Client: The target is a RusA family crossover junction endodeoxyribonuclease from *Acidaminococcus*, possibly a single domain of it, and the binder is a nanobody. Residues are numbered straight along each chain, with no antibody scheme. How does the starting design sit?

Target sequence: MIEFCVFGKPSGKARPRFRLSGHAYNEKKTKTYEQQVGVEFIQAGGKLMPKGIPVGVEVTAYFQVPKSYTKRRKALCRENLELPLKTPDGDNILKIVCDALNGLAWKDDTQVAEMTVRKRYSKAEAFVRVRIWEVKP
Starting design: QVQLQESGGGLVQAGGSLRLSCAASGTTSLILMIGWYRQAPGKERELVAGISGSGGTYYADSVKSRFTISRDNAKNTVYLQMNSLKPEDTAVYYCAALLAGAGDDRYWGQGTQVTVSS

Co-folded model of the target and the binder:
Amino acid sequence: MIEFCVFGKPSGKARPRFRLSGHAYNEKKTKTYEQQVGVEFIQAGGKLMPKGIPVGVEVTAYFQVPKSYTKRRKALCRENLELPLKTPDGDNILKIVCDALNGLAWKDDTQVAEMTVRKRYSKAEAFVRVRIWEVKP
Amino acid sequence: QVQLQESGGGLVQAGGSLRLSCAASGTTSLILMIGWYRQAPGKERELVAGISGSGGTYYADSVKSRFTISRDNAKNTVYLQMNSLKPEDTAVYYCAALLAGAGDDRYWGQGTQVTVSS
Repeated sequence: MIEFCVFGKPSGKARPRFRLSGHAYNEKKTKTYEQQVGVEFIQAGGKLMPKGIPVGVEVTAYFQVPKSYTKRRKALCRENLELPLKTPDGDNILKIVCDALNGLAWKDDTQVAEMTVRKRYSKAEAFVRVRIWEVKP
Repeated sequence: QVQLQESGGGLVQAGGSLRLSCAASGTTSLILMIGWYRQAPGKERELVAGISGSGGTYYADSVKSRFTISRDNAKNTVYLQMNSLKPEDTAVYYCAALLAGAGDDRYWGQGTQVTVSS
């Protein structure tokens, strides 16, 4: 099992429903974030899971608690009693991480047999935690 | 249980420099991130600088270009070099570690006082 973190605000990759062309800036920002994910995976000792190996992936996105919240509301956020209901959406967060790991952690997306994404408030700074394992039936 | 020992705090005049050290011991778990946080009186604790397992670094905007975080893996120690110190940098500085399998629960050091006089 490989576990690693990526500093910064959670990022997501929207899937266009109307075939809107992406802006070059948005593609660059997405590519930069995907590169960060890949670097952290490799440096954590991550290795490619060969074709035919079923893979599980878990992504927990920790959002910054807004400074404008009351002291009581901040406490609720930090205790996981209030969850972030803001962009990026959970499926988009999972998408950008999985796209970054495609060809690095697994050969083919069809290998990803289990997927979990969670949105949480951080007790401190924003970051994303990723766990990857072989699913053993 | 991981144990974090901070050192290097003290009194310094504005414009001066300090180097904080955070020595980690007592764990077999992988350390995913180590961060330096600070807390001034009446304020919340804030991340000042962090270093990931890959060596990737993060800096708060208020300290960018003045502070440098680094790691010596042989000594299992993380350093915070603080240059061009300002009175508003006065705080208790804590190091904290985020371990594999610990979720968002950090292990905190005892803290070291940094006081910057004008």

Consultant: Every structure and every outcome here is computed by a prediction model, not measured, so real binding is unknown. In the modelled complex, three parts of the nanobody share the work. In CDR1, L32 lies against the target's E3 and C5, and M33 against C5, F7 and F127. In CDR2, S52 and S54 both hydrogen-bond to the target's E40; S52 and Y58 also rest on F7, and S54 on Q43. CDR3 brings charge: D105 pairs with the target's K123, and R106 with E125. Beside them, D104 packs against Y62, K123 and F127 and hydrogen-bonds to K123's backbone, L98 covers F127, and the backbones of G101 and G103 bond to E3 and R129. From the framework, E44 pairs with K74 and R78, while Y37 and L47 meet E125. This design is the first reference, and a trial replaces it only if its predicted binding is better.

Client: Trial 1 is G53→Q/G103→F, one replacement in CDR2 and one in CDR3. What happens?

Consultant: It is a poorer predicted binder, so the reference stays. Q53 touches E3, E40, Q43 and A44, all lightly, where G53 only brushes E40. F103 keeps the backbone hydrogen bond to R129. The listed contacts therefore don't explain the drop; the bulk of phenylalanine in place of glycine is one possible cause.

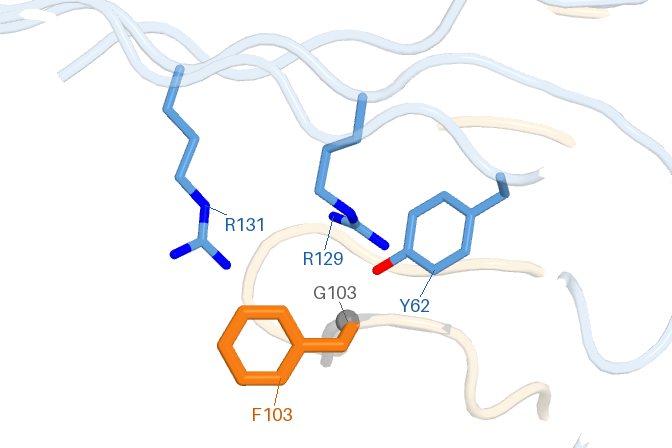
G103→F near the target's Y62, R129 and R131, with the old side chain in gray, the new one in orange and the target's residues in blue. Throughout, dashed lines are the polar contacts of just the one model drawn; some don't hold up in repeat predictions, and the text doesn't count them.

Client: Trial 2 is L32→R/R106→V, in CDR1 and CDR3.

Consultant: The pair is predicted to be severely damaging, and the reference is unchanged. The model offers no trustworthy placement for the variant, so there are no new contacts to compare. In the reference, L32 sits on E3 and C5, and R106 pairs with E125. Valine has no charge to offer E125, which probably contributes, but the trial can't separate that from the change at 32.

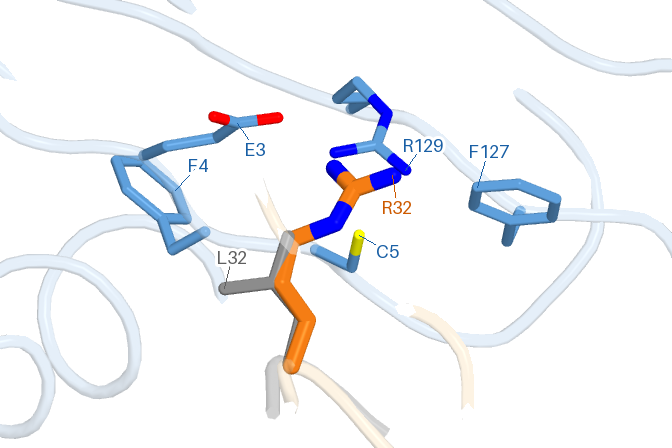
L32→R, with the variant laid onto the earlier design's pose, near the target's E3, F4, C5, F127 and R129.

Client: Trial 3 is D104→H/D105→E, neighbours in CDR3.

Consultant: By the model, this variant is far less likely to bind, and it is not carried forward. E105 keeps the salt bridge with K123 and also packs on it. H104 still rests on Y62 and K123 but loses F127 and the hydrogen bond to K123's backbone. That lost bond is the likelier weakness, though E105 isn't cleared. Y37 gains contact with A124, which evidently doesn't compensate.

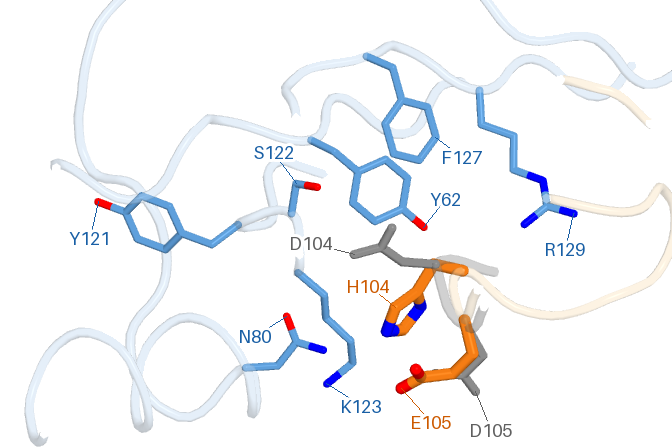
D104→H and D105→E around the target's Y62, K123 and F127.

Client: Trial 4 is M33→F/D104→I, in CDR1 and CDR3.

Consultant: Predicted affinity falls, and the reference holds. F33 stays on F7 but gives up C5 and F127. I104 has no steady contact with the target, where D104 had packing and a hydrogen bond. Isoleucine's side chain can't hydrogen-bond, which may be part of the loss; the share due to F33 is unknown.

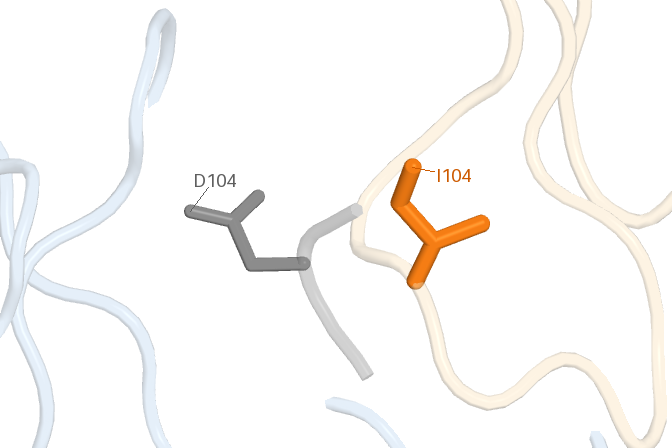
D104→I, with the old binder laid onto the new pose and no target residue close enough to be drawn.

Client: Trial 5 is L30→I/G50→S/S54→R/G103→A, spread across all three CDRs.

Consultant: The set is predicted to destabilize the complex, so it is dropped. The clearest shift is at 54: S54 packs on and bonds to E40, while R54 leaves E40, packs on Q43 and A44, and bonds to their backbones. Arginine's length may carry it past E40. I30 loses a light touch on E3, S50 adds a slight one on E125, and A103 keeps the backbone bond to R129, joined by one from A102. None of the four can be blamed alone.

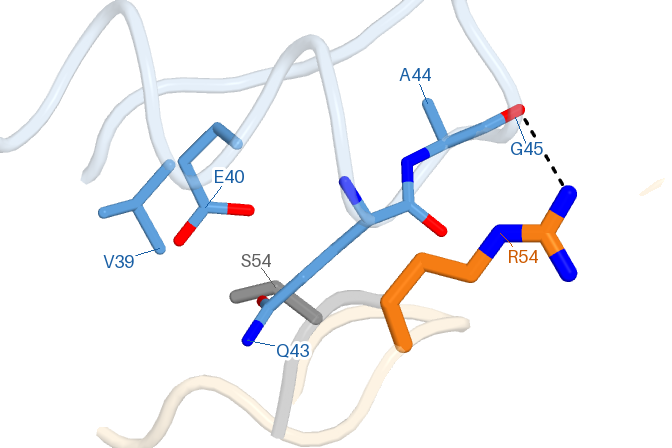
S54→R near the target's V39, E40, Q43 and A44.

Client: Trial 6 is S54→F/R106→Q, in CDR2 and CDR3.

Consultant: This is a far poorer predicted binder, and the reference stays. Again the model settles on no reliable pose, so what F54 and Q106 would touch is uncertain. At stake are S54's contacts with E40 and Q43 and R106's salt bridge with E125. Glutamine is polar but uncharged, so it can't replace that salt bridge, a plausible part of the loss.

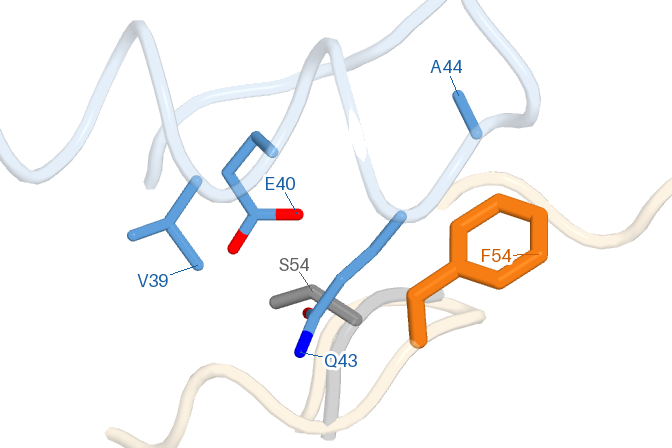
S54→F near the target's V39, E40, Q43 and A44.

Client: Trial 7 is M33→I/Y58→K/L98→V/A100→R, covering all three CDRs.

Consultant: The four are predicted to be tolerated, with affinity about level, and the reference is kept. I33 holds C5 and F7 but loses F127, which V98 still covers. K58 stays on F7, and R100 now packs on E3. L99's backbone gains a bond to R129, and D104 adds contact with S122. Small gains and losses seem to cancel, perhaps because 33 and 98 both remain greasy.

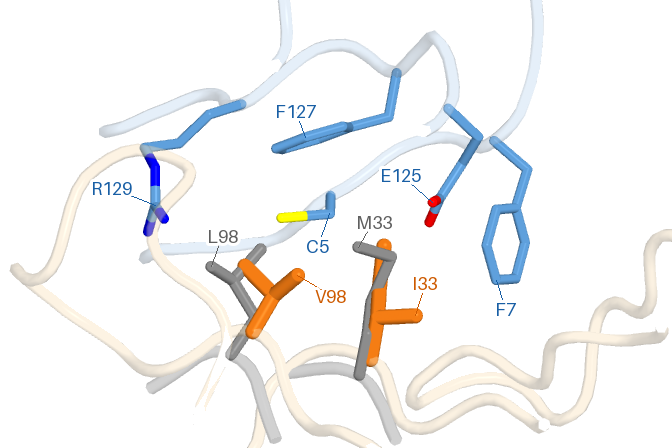
M33→I and L98→V near the target's C5, F7 and F127.

Client: Trial 8 is D104→S/D105→L, back at the CDR3 pair.

Consultant: Predicted affinity falls steeply, and the reference is unchanged. The model can't place this variant with confidence. In the reference, D104 packs on Y62, K123 and F127, and D105 pairs with K123. Leucine has no charge for K123, a likely factor, though S104 changes at the same time.

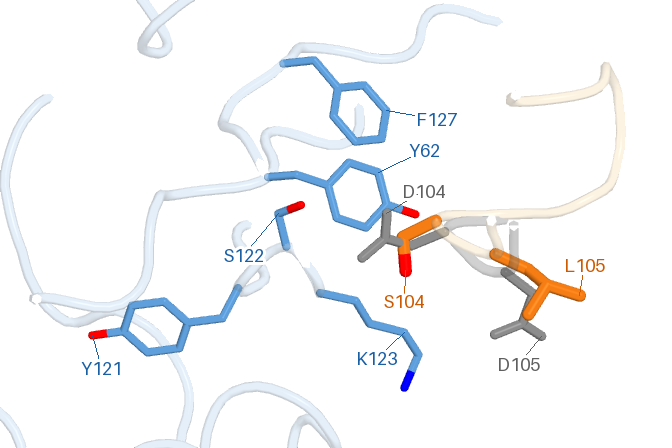
D104→S and D105→L near the target's Y62, K123 and F127.

Client: Trial 9 is S52→Y/L99→Y, in CDR2 and CDR3.

Consultant: By the model, this version is less likely to bind, so it goes no further. Y52 packs on F7 and E40 but gives up S52's hydrogen bond to E40. Y99 gains a backbone bond to R129. Nearby, L47 reaches F7 and L98 reaches C5, while L32 loses C5 and M33 loses F127. Tyrosine is much larger than serine and may be disturbing the CDR1 packing.

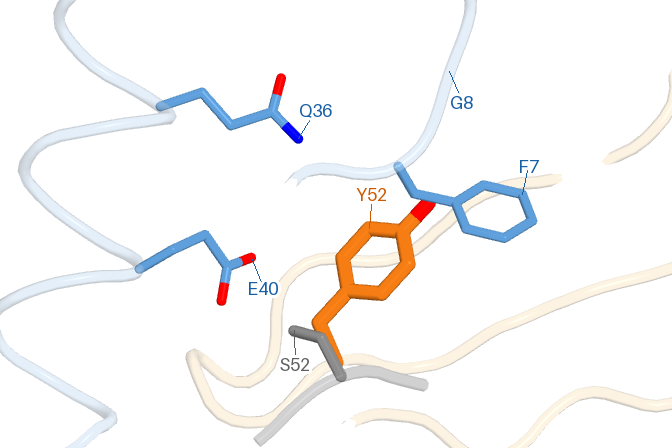
S52→Y near the target's F7, G8, Q36 and E40.

Client: Trial 10 is L30→R/S52→G/G101→T/D104→P.

Consultant: The combination is predicted to be damaging, and the reference stands. P104 keeps the packing on Y62, K123 and F127 but not the hydrogen bond to K123's backbone. G52 loses its bond to E40, T101 loses the backbone bond to E3, and R30 finds no steady contact. S54 turns from E40 to the backbones of Q43 and A44, and L47 gains F7. Glycine and proline have no side-chain group to hydrogen-bond with, which probably matters at 52 and 104.

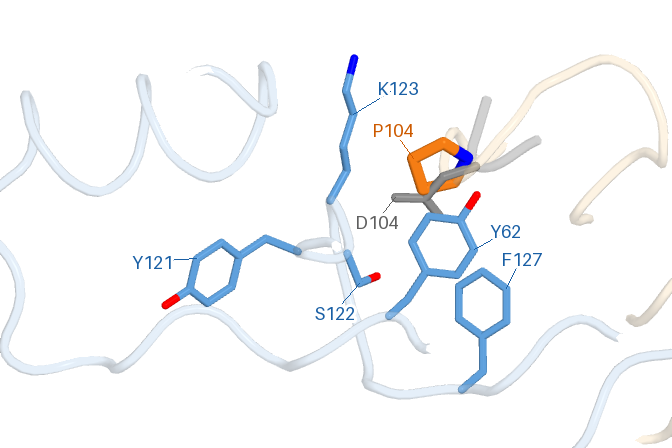
D104→P near the target's Y62, K123 and F127.

Client: Trial 11 is M33→L/G53→R/L98→I/A102→S.

Consultant: It is a better predicted binder and becomes the new reference. L33 keeps C5, F7 and F127, and I98 keeps F127. R53 lightly touches E40, Q43 and A44, and S102 brushes R129 as A102 did. Elsewhere, L47 gains F7, L99's backbone bonds to R129, and D104 adds S122. Positive R53 near negative E40 may help, but four replacements share the result.

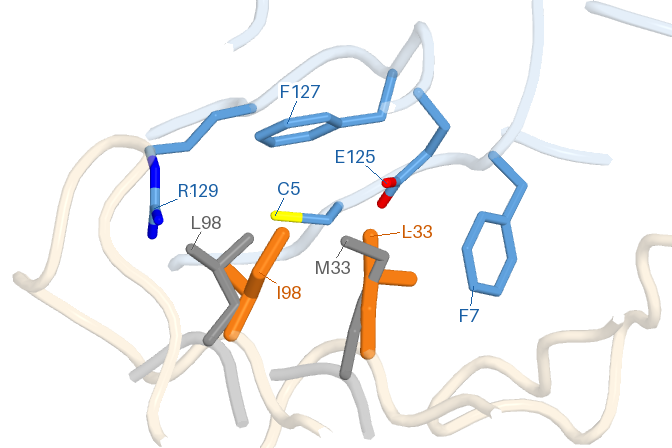
M33→L and L98→I near the target's C5, F7 and F127.

Client: Trial 12 is S102→M/G103→P, adjacent in CDR3 and made on that new reference.

Consultant: The pair is predicted to destabilize the complex strongly, so the reference stays. Locally little looks wrong: M102 gains a backbone bond to R129, and P103 keeps its own. The losses lie elsewhere, with L32 leaving F4, L47 leaving F7 and S54 leaving V39. Proline is stiffer than glycine and may force the loop to shift, though M102 could contribute.

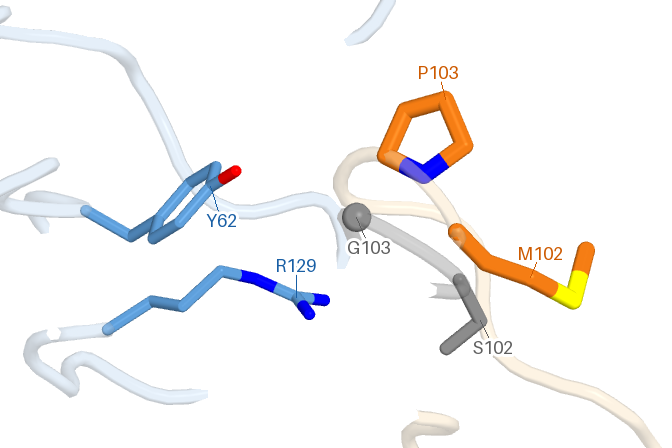
S102→M and G103→P near the target's Y62 and R129.

Client: Trial 13 is G56→S/G101→Q, in CDR2 and CDR3.

Consultant: The model sees essentially no change, and the reference is retained. S56 still touches F7 lightly and adds a faint contact with E40. Q101 keeps the bond to E3. Because the backbone makes that bond, a new side chain need not break it, although T101 did lose it in trial 10.

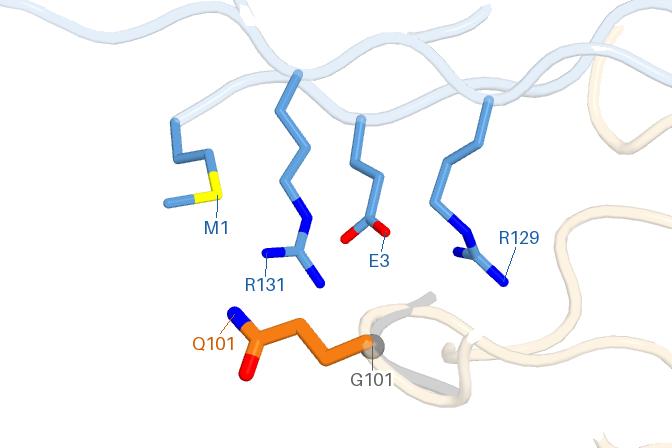
G101→Q near the target's M1, E3, R129 and R131.

Client: Trial 14 is S54→A/D104→N, in CDR2 and CDR3.

Consultant: Predicted affinity rises, and this becomes the reference. A54 loses the side-chain bond to E40 but keeps the backbone one, along with packing on V39, E40 and Q43. N104 lets go of F127, stays on Y62, S122 and K123, and bonds to the backbones of both Y121 and K123. S102 also gains a bond to R129. Asparagine is polar enough to keep the K123 bond without aspartate's charge, a likely advantage, but A54 may share the credit.

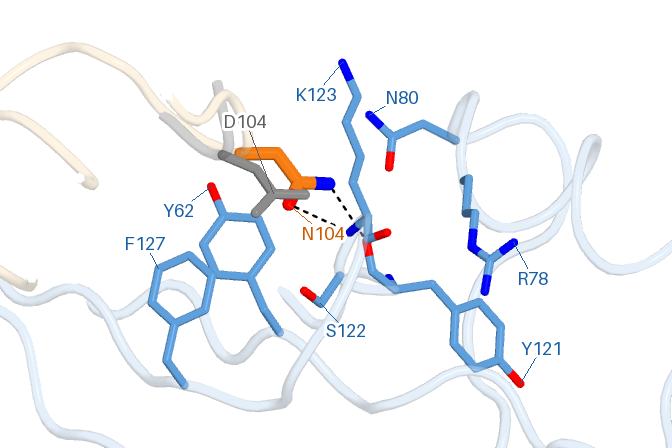
D104→N near the target's Y62, Y121, S122 and K123.

Client: Trial 15 is G56→I/Y58→H, both in CDR2.

Consultant: The two together are predicted to be advantageous, and the reference moves to this design. I56 packs on Q36, where G56 only grazed F7 and E40. H58 stays on F7, as Y58 did, while S52 loses its contact there. Isoleucine offers far more surface than glycine, which may explain the gain, though H58 isn't tested apart from it.

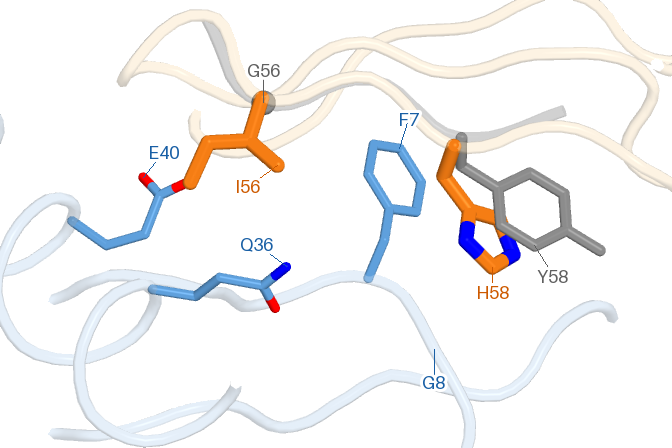
G56→I and Y58→H near the target's F7, Q36 and E40.

Client: Trial 16 is I51→L/R53→L/S102→I/R106→H, in CDR2 and CDR3.

Consultant: This is a poorer predicted binder, and the reference stays. H106 still bonds to E125 and packs on A124, and it gains F127, but the salt bridge and the bonds to S122 and E125's backbone are gone. I102 loses R129. N104 loses Y62, S122 and the bond to Y121's backbone. L53 packs on Q43 and A44, L51 loses a light touch on F7, and L30, Y37 and D105 pick up packing. Histidine is a weaker partner than arginine for negative E125, a probable factor among four.

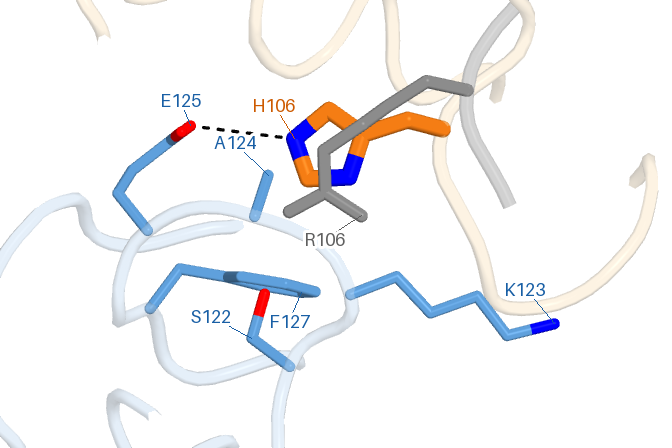
R106→H near the target's S122, A124, E125 and F127.

Client: Which design is best overall?

Consultant: The one from trial 15, which is predicted to bind far better than the starting design, with a confidently modelled interface.

Final design: QVQLQESGGGLVQAGGSLRLSCAASGTTSLILLIGWYRQAPGKERELVAGISRAGITHYADSVKSRFTISRDNAKNTVYLQMNSLKPEDTAVYYCAAILAGSGNDRYWGQGTQVTVSS

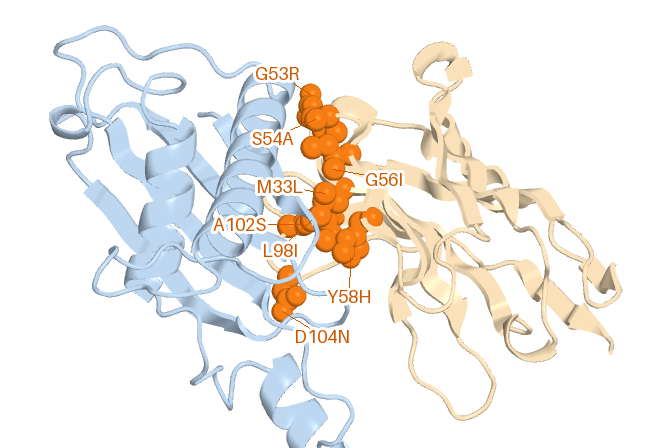
The whole final complex, with the target in pale blue, the binder in pale orange and the side chains that differ from the start as orange spheres.

Client: What does this target want from a binder?

Consultant: The predictions favor a greasy centre ringed by well-placed polar and charged groups. Most trials mix replacements, so these are leanings, not proofs.

At 33 and 98, facing C5, F7 and F127, they favor medium-sized greasy side chains: leucine and isoleucine are in the best design, isoleucine and valine are tolerated, and phenylalanine at 33 appears in a losing pair. L32 is best left greasy.

In CDR3, keep R106 for E125; valine, glutamine and histidine all appear in losing sets. Keep D105 for K123, since even glutamate falls in a poor pair. Position 104 wants a compact side chain that bonds to K123's backbone. Asparagine does best, while histidine, isoleucine and proline lose that bond and serine has no reliable pose. Serine suits 102, near R129, better than methionine or isoleucine appear to. Leave G103 alone, as phenylalanine, alanine and proline all sit in losing sets.

In CDR2, position 54 favors something small beside E40, with alanine ahead of arginine or phenylalanine. S52 is worth keeping for its bond to E40. Isoleucine at 56 and a side chain resting on F7 at 58 look favorable, and arginine at 53 seems preferable to glutamine or leucine.

Above all, avoid giving up the charge pairs with K123 and E125, or putting bulk where serine or glycine already fits.